The target is a lipid/polyisoprenoid-binding YceI-like domain-containing protein from Endozoicomonas.

Target sequence: MKKKNQGKLMKFASILRAIALSGLMIGSAQAEWSLDKDHSELYFTFIKAAQVGTVGQFESIDGSISNAGKALLTVELGSLNTGIGKRDGRLREIFFQTSQYPTADIEVSLSKNLHERLEVGETEKVRVTAKVTLHGKTRRLRESLNVTLLNNRTVEVATAKPLLLDVSKFGLMPGIQALIDLAGVKSISQSVPVTFKLRFNQDAQGAT

Starting minibinder sequence: GPLSEEDKAYFKVFRAVLYEQRKELLKQGGIVWYAYFKLDGELRTVPFHEITEDDWVEMFRAVMARVAAAQ

Predicted complex (target, then binder):
Amino acid sequence: MKKKNQGKLMKFASILRAIALSGLMIGSAQAEWSLDKDHSELYFTFIKAAQVGTVGQFESIDGSISNAGKALLTVELGSLNTGIGKRDGRLREIFFQTSQYPTADIEVSLSKNLHERLEVGETEKVRVTAKVTLHGKTRRLRESLNVTLLNNRTVEVATAKPLLLDVSKFGLMPGIQALIDLAGVKSISQSVPVTFKLRFNQDAQGAT
Amino acid sequence: GPLSEEDKAYFKVFRAVLYEQRKELLKQGGIVWYAYFKLDGELRTVPFHEITEDDWVEMFRAVMARVAAAQ
């Protein structure tokens, strides 16, 4: 008899929404730069049975760069698309567990006012530490990014080389094994190449 | 710290509601943060992208204690 517990949980959710979580405050800060979703993309690749590469993407991403140069990317994990609906459902439910962990979050510190020292059309390769939160765990990755000033109000941030994400560091190996069992393959790679090209448009004028 | 089995169900709901709130604020752009009072009254501010599992549990426990006290 689970119905009584479901009623208590629904009431709890309604209380949280109605009272703005007494003693909990939520807010947002305006960023200098916002992600241009129509001109941004993020892809991932996995290899099954040591031979078959599959490329997928996340269709819903959001991002910002603060005045201090802190870049943040939020990936809605449920927006994944590998081209096969049954596989996408398994990735959401079993691998990512998106009902519990809806997003991955990536933070990178770029140089303050990097856009001011670039000329239009100029690209600078920057080495950064990316702080990645995925599946409730946070890990740091050393990566190289290309930052290009496309025009006075637009910067583009792209992977220089593919990022190699080791999903074993995020507690995701049980999900890998479950997918192996369901798909009947001998292996699925724990190393996941990731590439992105992210366009950011300037929101505010004159901030320094 | 570990949650009781009963609290795990409420924790999942707590997390889901906060993600709903974050999603709405993300439509406005910017960085989403939460601030909450710890059980001892100390204010903690956590930008969403910096929330650890320990932070999630601590936020949840603070809210549960205040909900219990209001009843």

All structures and effects of edits described here were inferred from computational predictions, and none was measured.

The first design carried M59Q, which was predicted to weaken binding relative to the starting sequence, the initial baseline. M59, in the binder's second helix, had only grazed the target's L24, yet with glutamine the binder could not be placed reliably. So small a contact explained little, though a polar amide may have suited the nonpolar surroundings poorly.

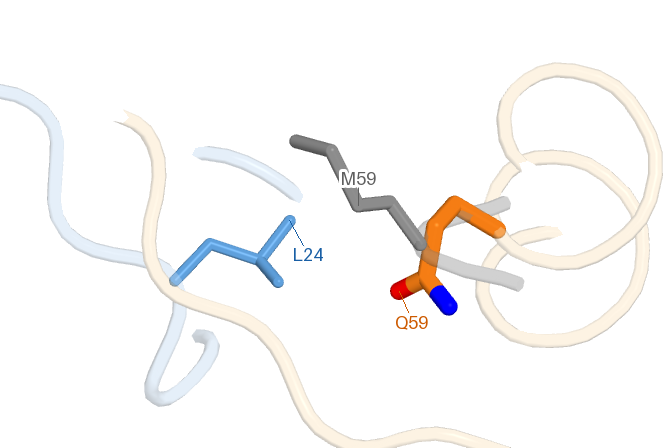
M59Q beside target L24, with the old side chain in gray, the new one in orange and the target in blue. Throughout, dashed lines are the polar contacts of just the one model drawn; the text goes by what most predictions agree on, which may be fewer bonds.

H49R, in a binder loop, was also predicted to weaken binding. The histidine had rested against the target's L72, D105 and E107, while the arginine design had no dependable bound structure. Two nearby acids might seem to invite a positive charge, but the compact ring perhaps fitted better than a long, flexible side chain.

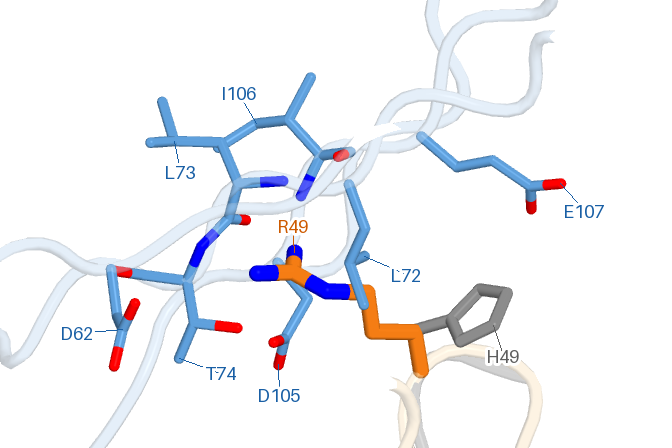
H49R laid onto the earlier design's pose, near target L72, D105 and E107.

With R15Y, in the first helix, predicted binding weakened. Arginine had lain against the target's Y101. Tyrosine could in principle pair with that ring, but the modelled complex was too uncertain to show what it did.

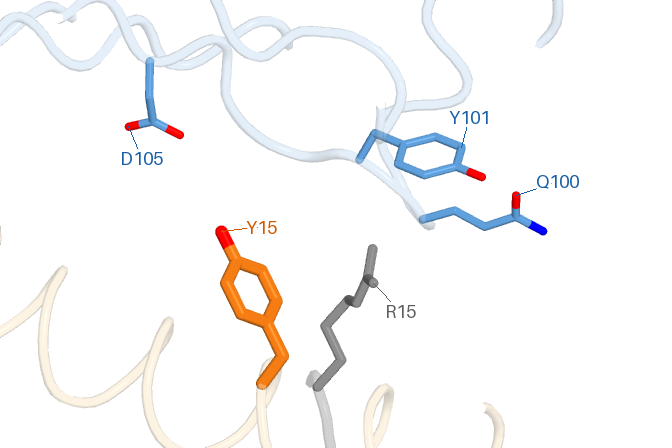
R15Y with target Q100, Y101 and D105.

The next design combined F37S in the binder's strand with H49M in the loop, and the pair was predicted to weaken binding. F37 had brushed the target's G23, and H49 had met its L72, D105 and E107. No trustworthy arrangement emerged once both rings were gone, and the cost could not be assigned to either edit.

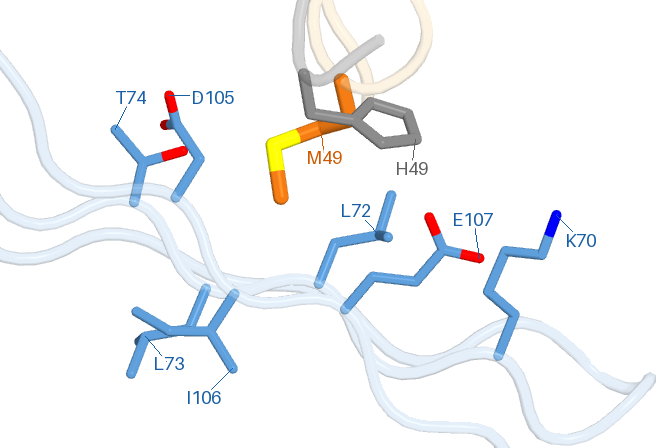
H49M, one of the two edits, near target L72, D105 and E107.

I31H, in the strand, lowered the expected binding strength. I31 had formed a backbone hydrogen bond with the target's A29 and set its side chain against target L72. The histidine design's position was unresolved; a polar ring plausibly served both the strand and that leucine less well than a branched hydrocarbon.

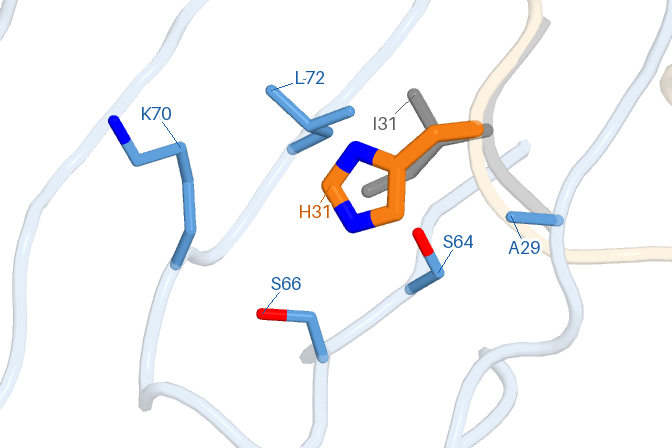
I31H among target A29, S64, S66 and L72.

V67L, in the second helix, was predicted to strengthen binding. Valine had made no lasting contact, whereas leucine reached the target's F12 and S22, suggesting that one more carbon let it cover additional surface. Elsewhere, binder L26 gained contact with target D62 and binder F37 with target G23, while the losses included binder R22's hydrogen bond to target T74. This design became the baseline.

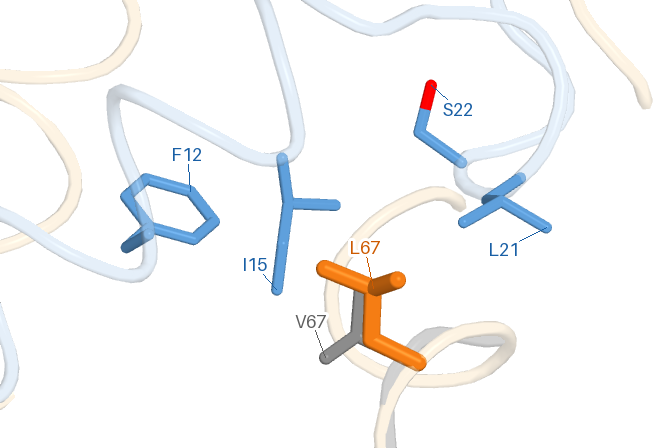
V67L with target F12, I15, L21 and S22.

Together, the strand edits W33Y and A35S weakened computed binding. Both positions kept their backbone hydrogen bonds, to the target's G27 and M25 respectively. However, tryptophan had spanned target M25 through S28, and tyrosine covered only G27 and S28. Binder F37 also lost its backbone bond to target G23. The smaller ring may have been responsible, but its effect was not separated from the serine's.

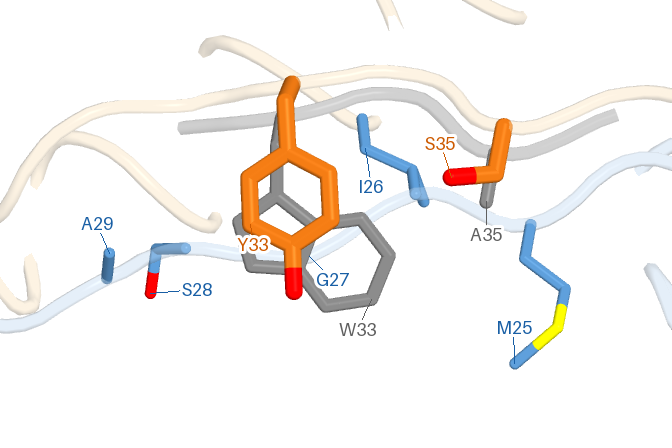
W33Y and A35S along target M25 to A29.

Y36I, further along the strand, was predicted to weaken binding. Tyrosine had leaned on the target's L24, and the isoleucine design found no convincing placement. Isoleucine generally suits strands, so the loss more likely reflected the missing ring's reach or shape.

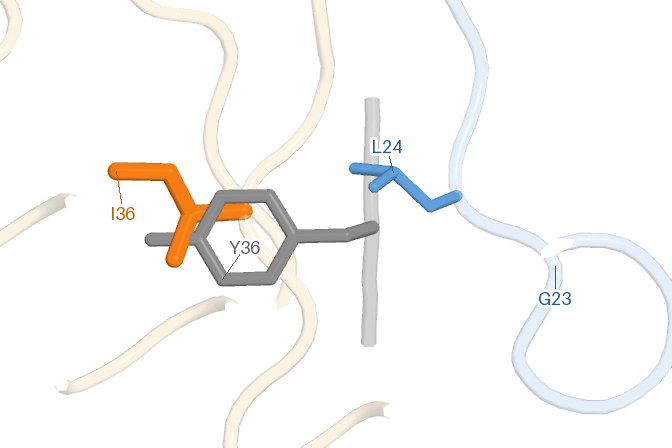
Y36I beside target G23 and L24.

Y34L, in the same strand, strengthened predicted binding. In the baseline, tyrosine had touched only the target's I26, while leucine met both L24 and I26, probably fitting more snugly between these aliphatic side chains. Binder R22 regained its hydrogen bond to target T74, and binder R15 formed one to the backbone of target Q100. Y34L joined V67L in the baseline.

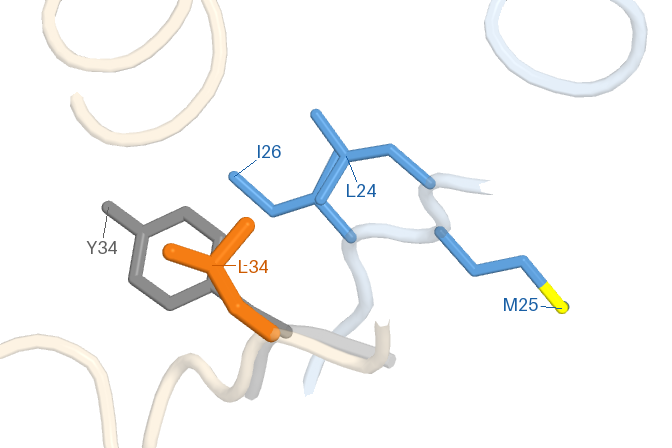
Y34L with target L24, M25 and I26.

For G30Y, in the loop before the strand, the prediction was weaker binding. Glycine had merely skimmed the target, whereas tyrosine lay against its S28, A29 and Q30. Other contacts shifted, and binder Y10 and Q21 lost touch with target K8 and I26 respectively. Glycine allows backbone turns that other residues resist, which may have mattered more than the added contact.

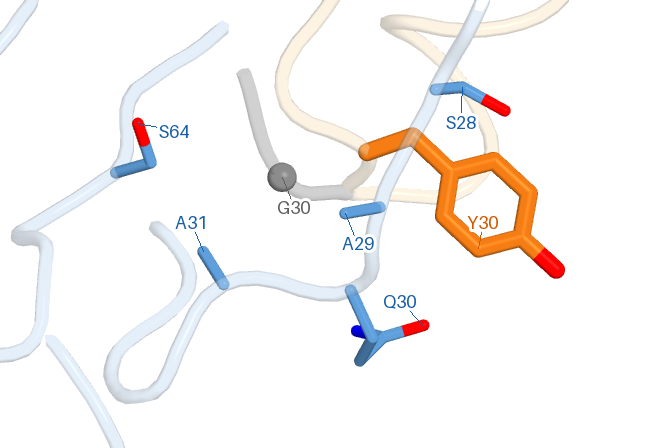
G30Y near target S28, A29, Q30 and A31.

L34R was predicted to weaken binding greatly. The strand's leucine had nestled against the target's L24 and I26, and with arginine no credible complex was obtained. The likely reason was the cost of burying a charge against two hydrophobic side chains.

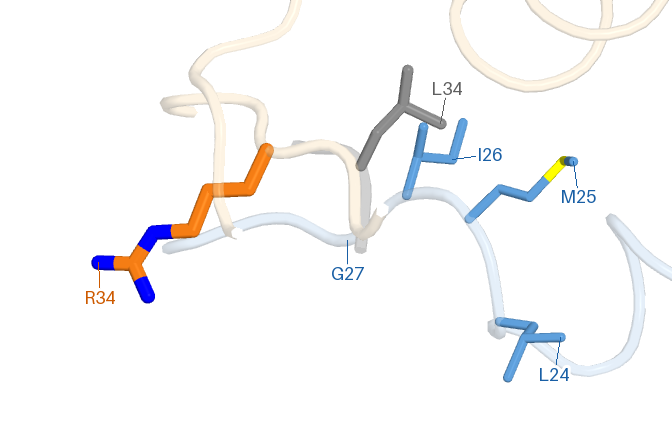
L34R beside target L24 to G27.

At the neighbouring strand position, A35I weakened modelled binding. The backbone hydrogen bond to the target's M25 survived, but binder W33 lost contact with that methionine, and binder L18 shifted from target L24 to M25. The bulkier side chain seemed to disturb the surrounding fit without adding contacts of its own.

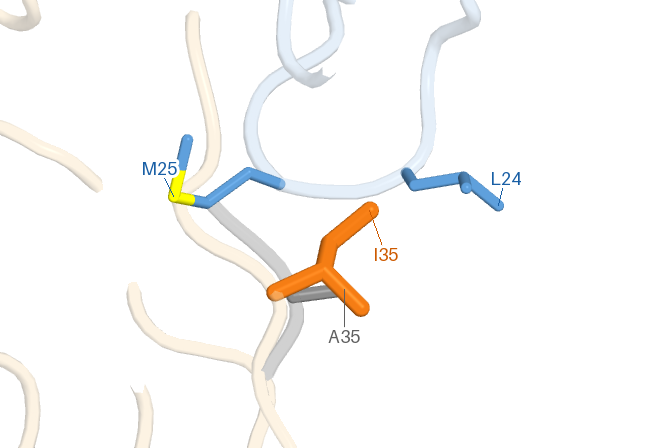
A35I with target L24 and M25.

F11L, in the first helix, left predicted binding essentially unchanged. Neither side chain engaged the target consistently, which probably explained the tolerance. The baseline kept its phenylalanine.

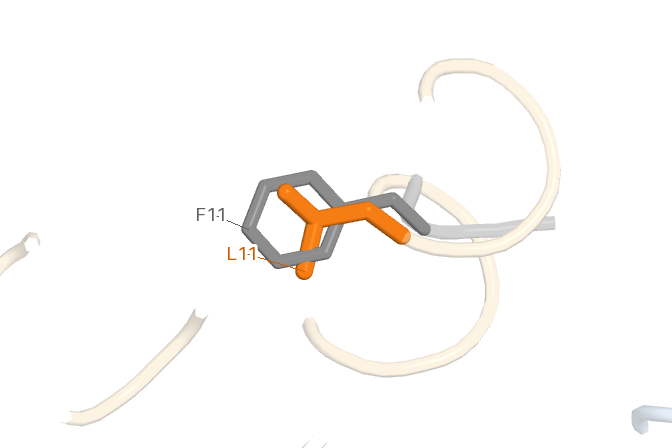
F11L, with no target residue close enough to be drawn.

Another design paired F14M and V17L in that helix and was predicted to strengthen binding. F14 had contacted the target's F12, L16 and L24, while methionine met its I15 instead. Binder position 17 kept target L16 but exchanged A13 and R17 for F12. Binder A9 and Y10 also moved from target L9 to K11. The hydrophobic faces of the binder and target helices appeared to have settled into a different fit, though neither edit could be credited alone. Both were carried into the baseline.

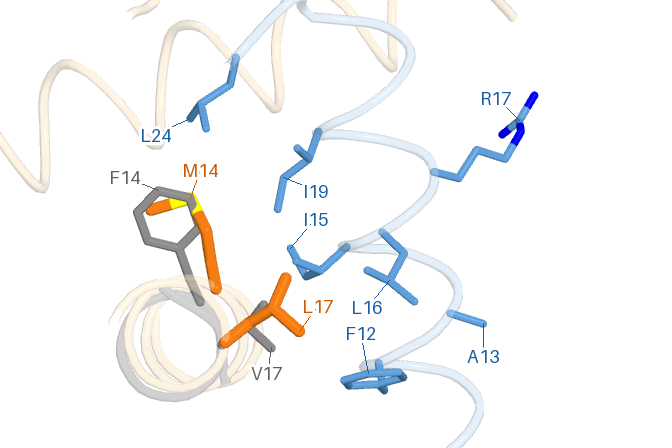
F14M and V17L with target F12, A13, I15, L16, R17 and L24.

Combining Q21L in the first helix with L34D in the strand sharply weakened expected binding. Both original residues had touched the target's I26, and the edited binder had no well-defined position. A charge at binder position 34 was a reasonable suspect, given L34R, but Q21L might also have contributed.

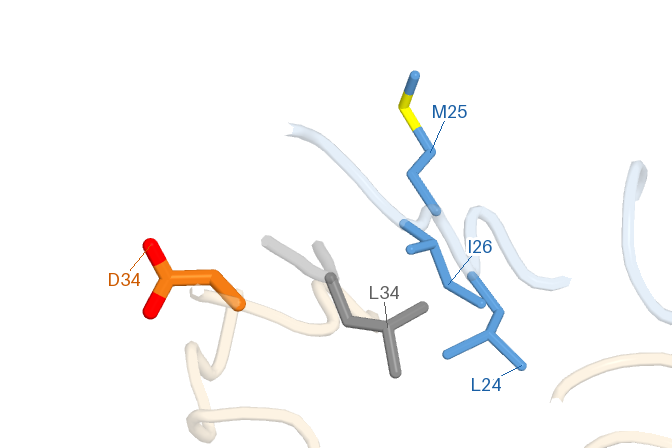
L34D, one of the two edits, beside target L24, M25 and I26.

L18F in the first helix and M64V in the second were together predicted to weaken binding severely. L18 had sat against the target's L24, while M64 had only light contact with its I15 and A18. The new complex was too uncertain to interpret. Crowding by phenylalanine and valine's poorer fit in a helix were both possible causes.

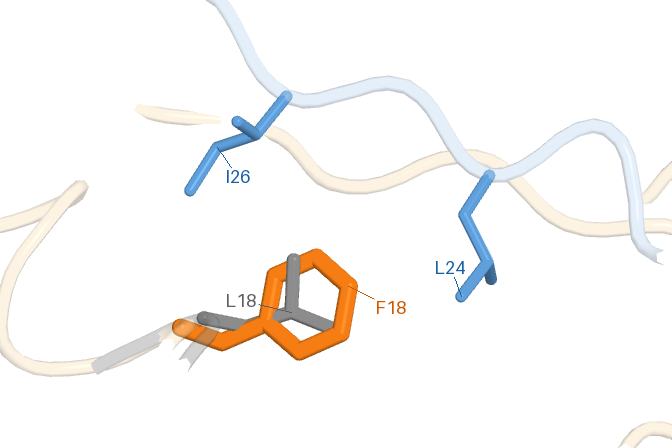
L18F, one of the two edits, near target L24 and I26.

The best design overall carried F14M, V17L, Y34L and V67L. It was predicted to bind far more strongly than the starting sequence, and its interface was modelled with confidence.

Final sequence: GPLSEEDKAYFKVMRALLYEQRKELLKQGGIVWLAYFKLDGELRTVPFHEITEDDWVEMFRAVMARLAAAQ

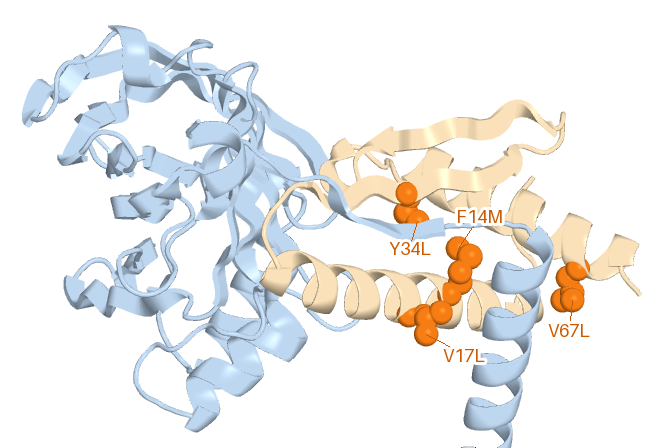
The final complex, with the target in pale blue, the binder in pale orange and the side chains that differ from the start as orange spheres.

Against this target, the predictions favored a binder strand paired with the target's M25 to A29, through backbone hydrogen bonds from binder I31, W33 and A35. Along that strand they preferred isoleucine at 31, large aromatic rings at 33 and 36, leucine at 34 and a small alanine at 35, with glycine just before it at 30. The target's L24 and I26 formed a hydrophobic centre, covered by binder residues including L18, L25, L34 and Y36.

Around that centre, the predictions favored flexible nonpolar side chains facing the target helix from K11 to S22: binder M14 and L17, tested only as a pair, and L67. Polar contacts lay on the target's other strands, where binder R22 bonded to target T74, T103 and D105, and binder H49 to target E107.

The predictions argued most strongly against a charge at binder position 34 and against the combination of L18F and M64V. They also disfavored the polar replacements tried at binder positions 31 and 59, extra bulk at 30 and 35, tyrosine at 15, and arginine at 49, despite the acidic target residues beside it.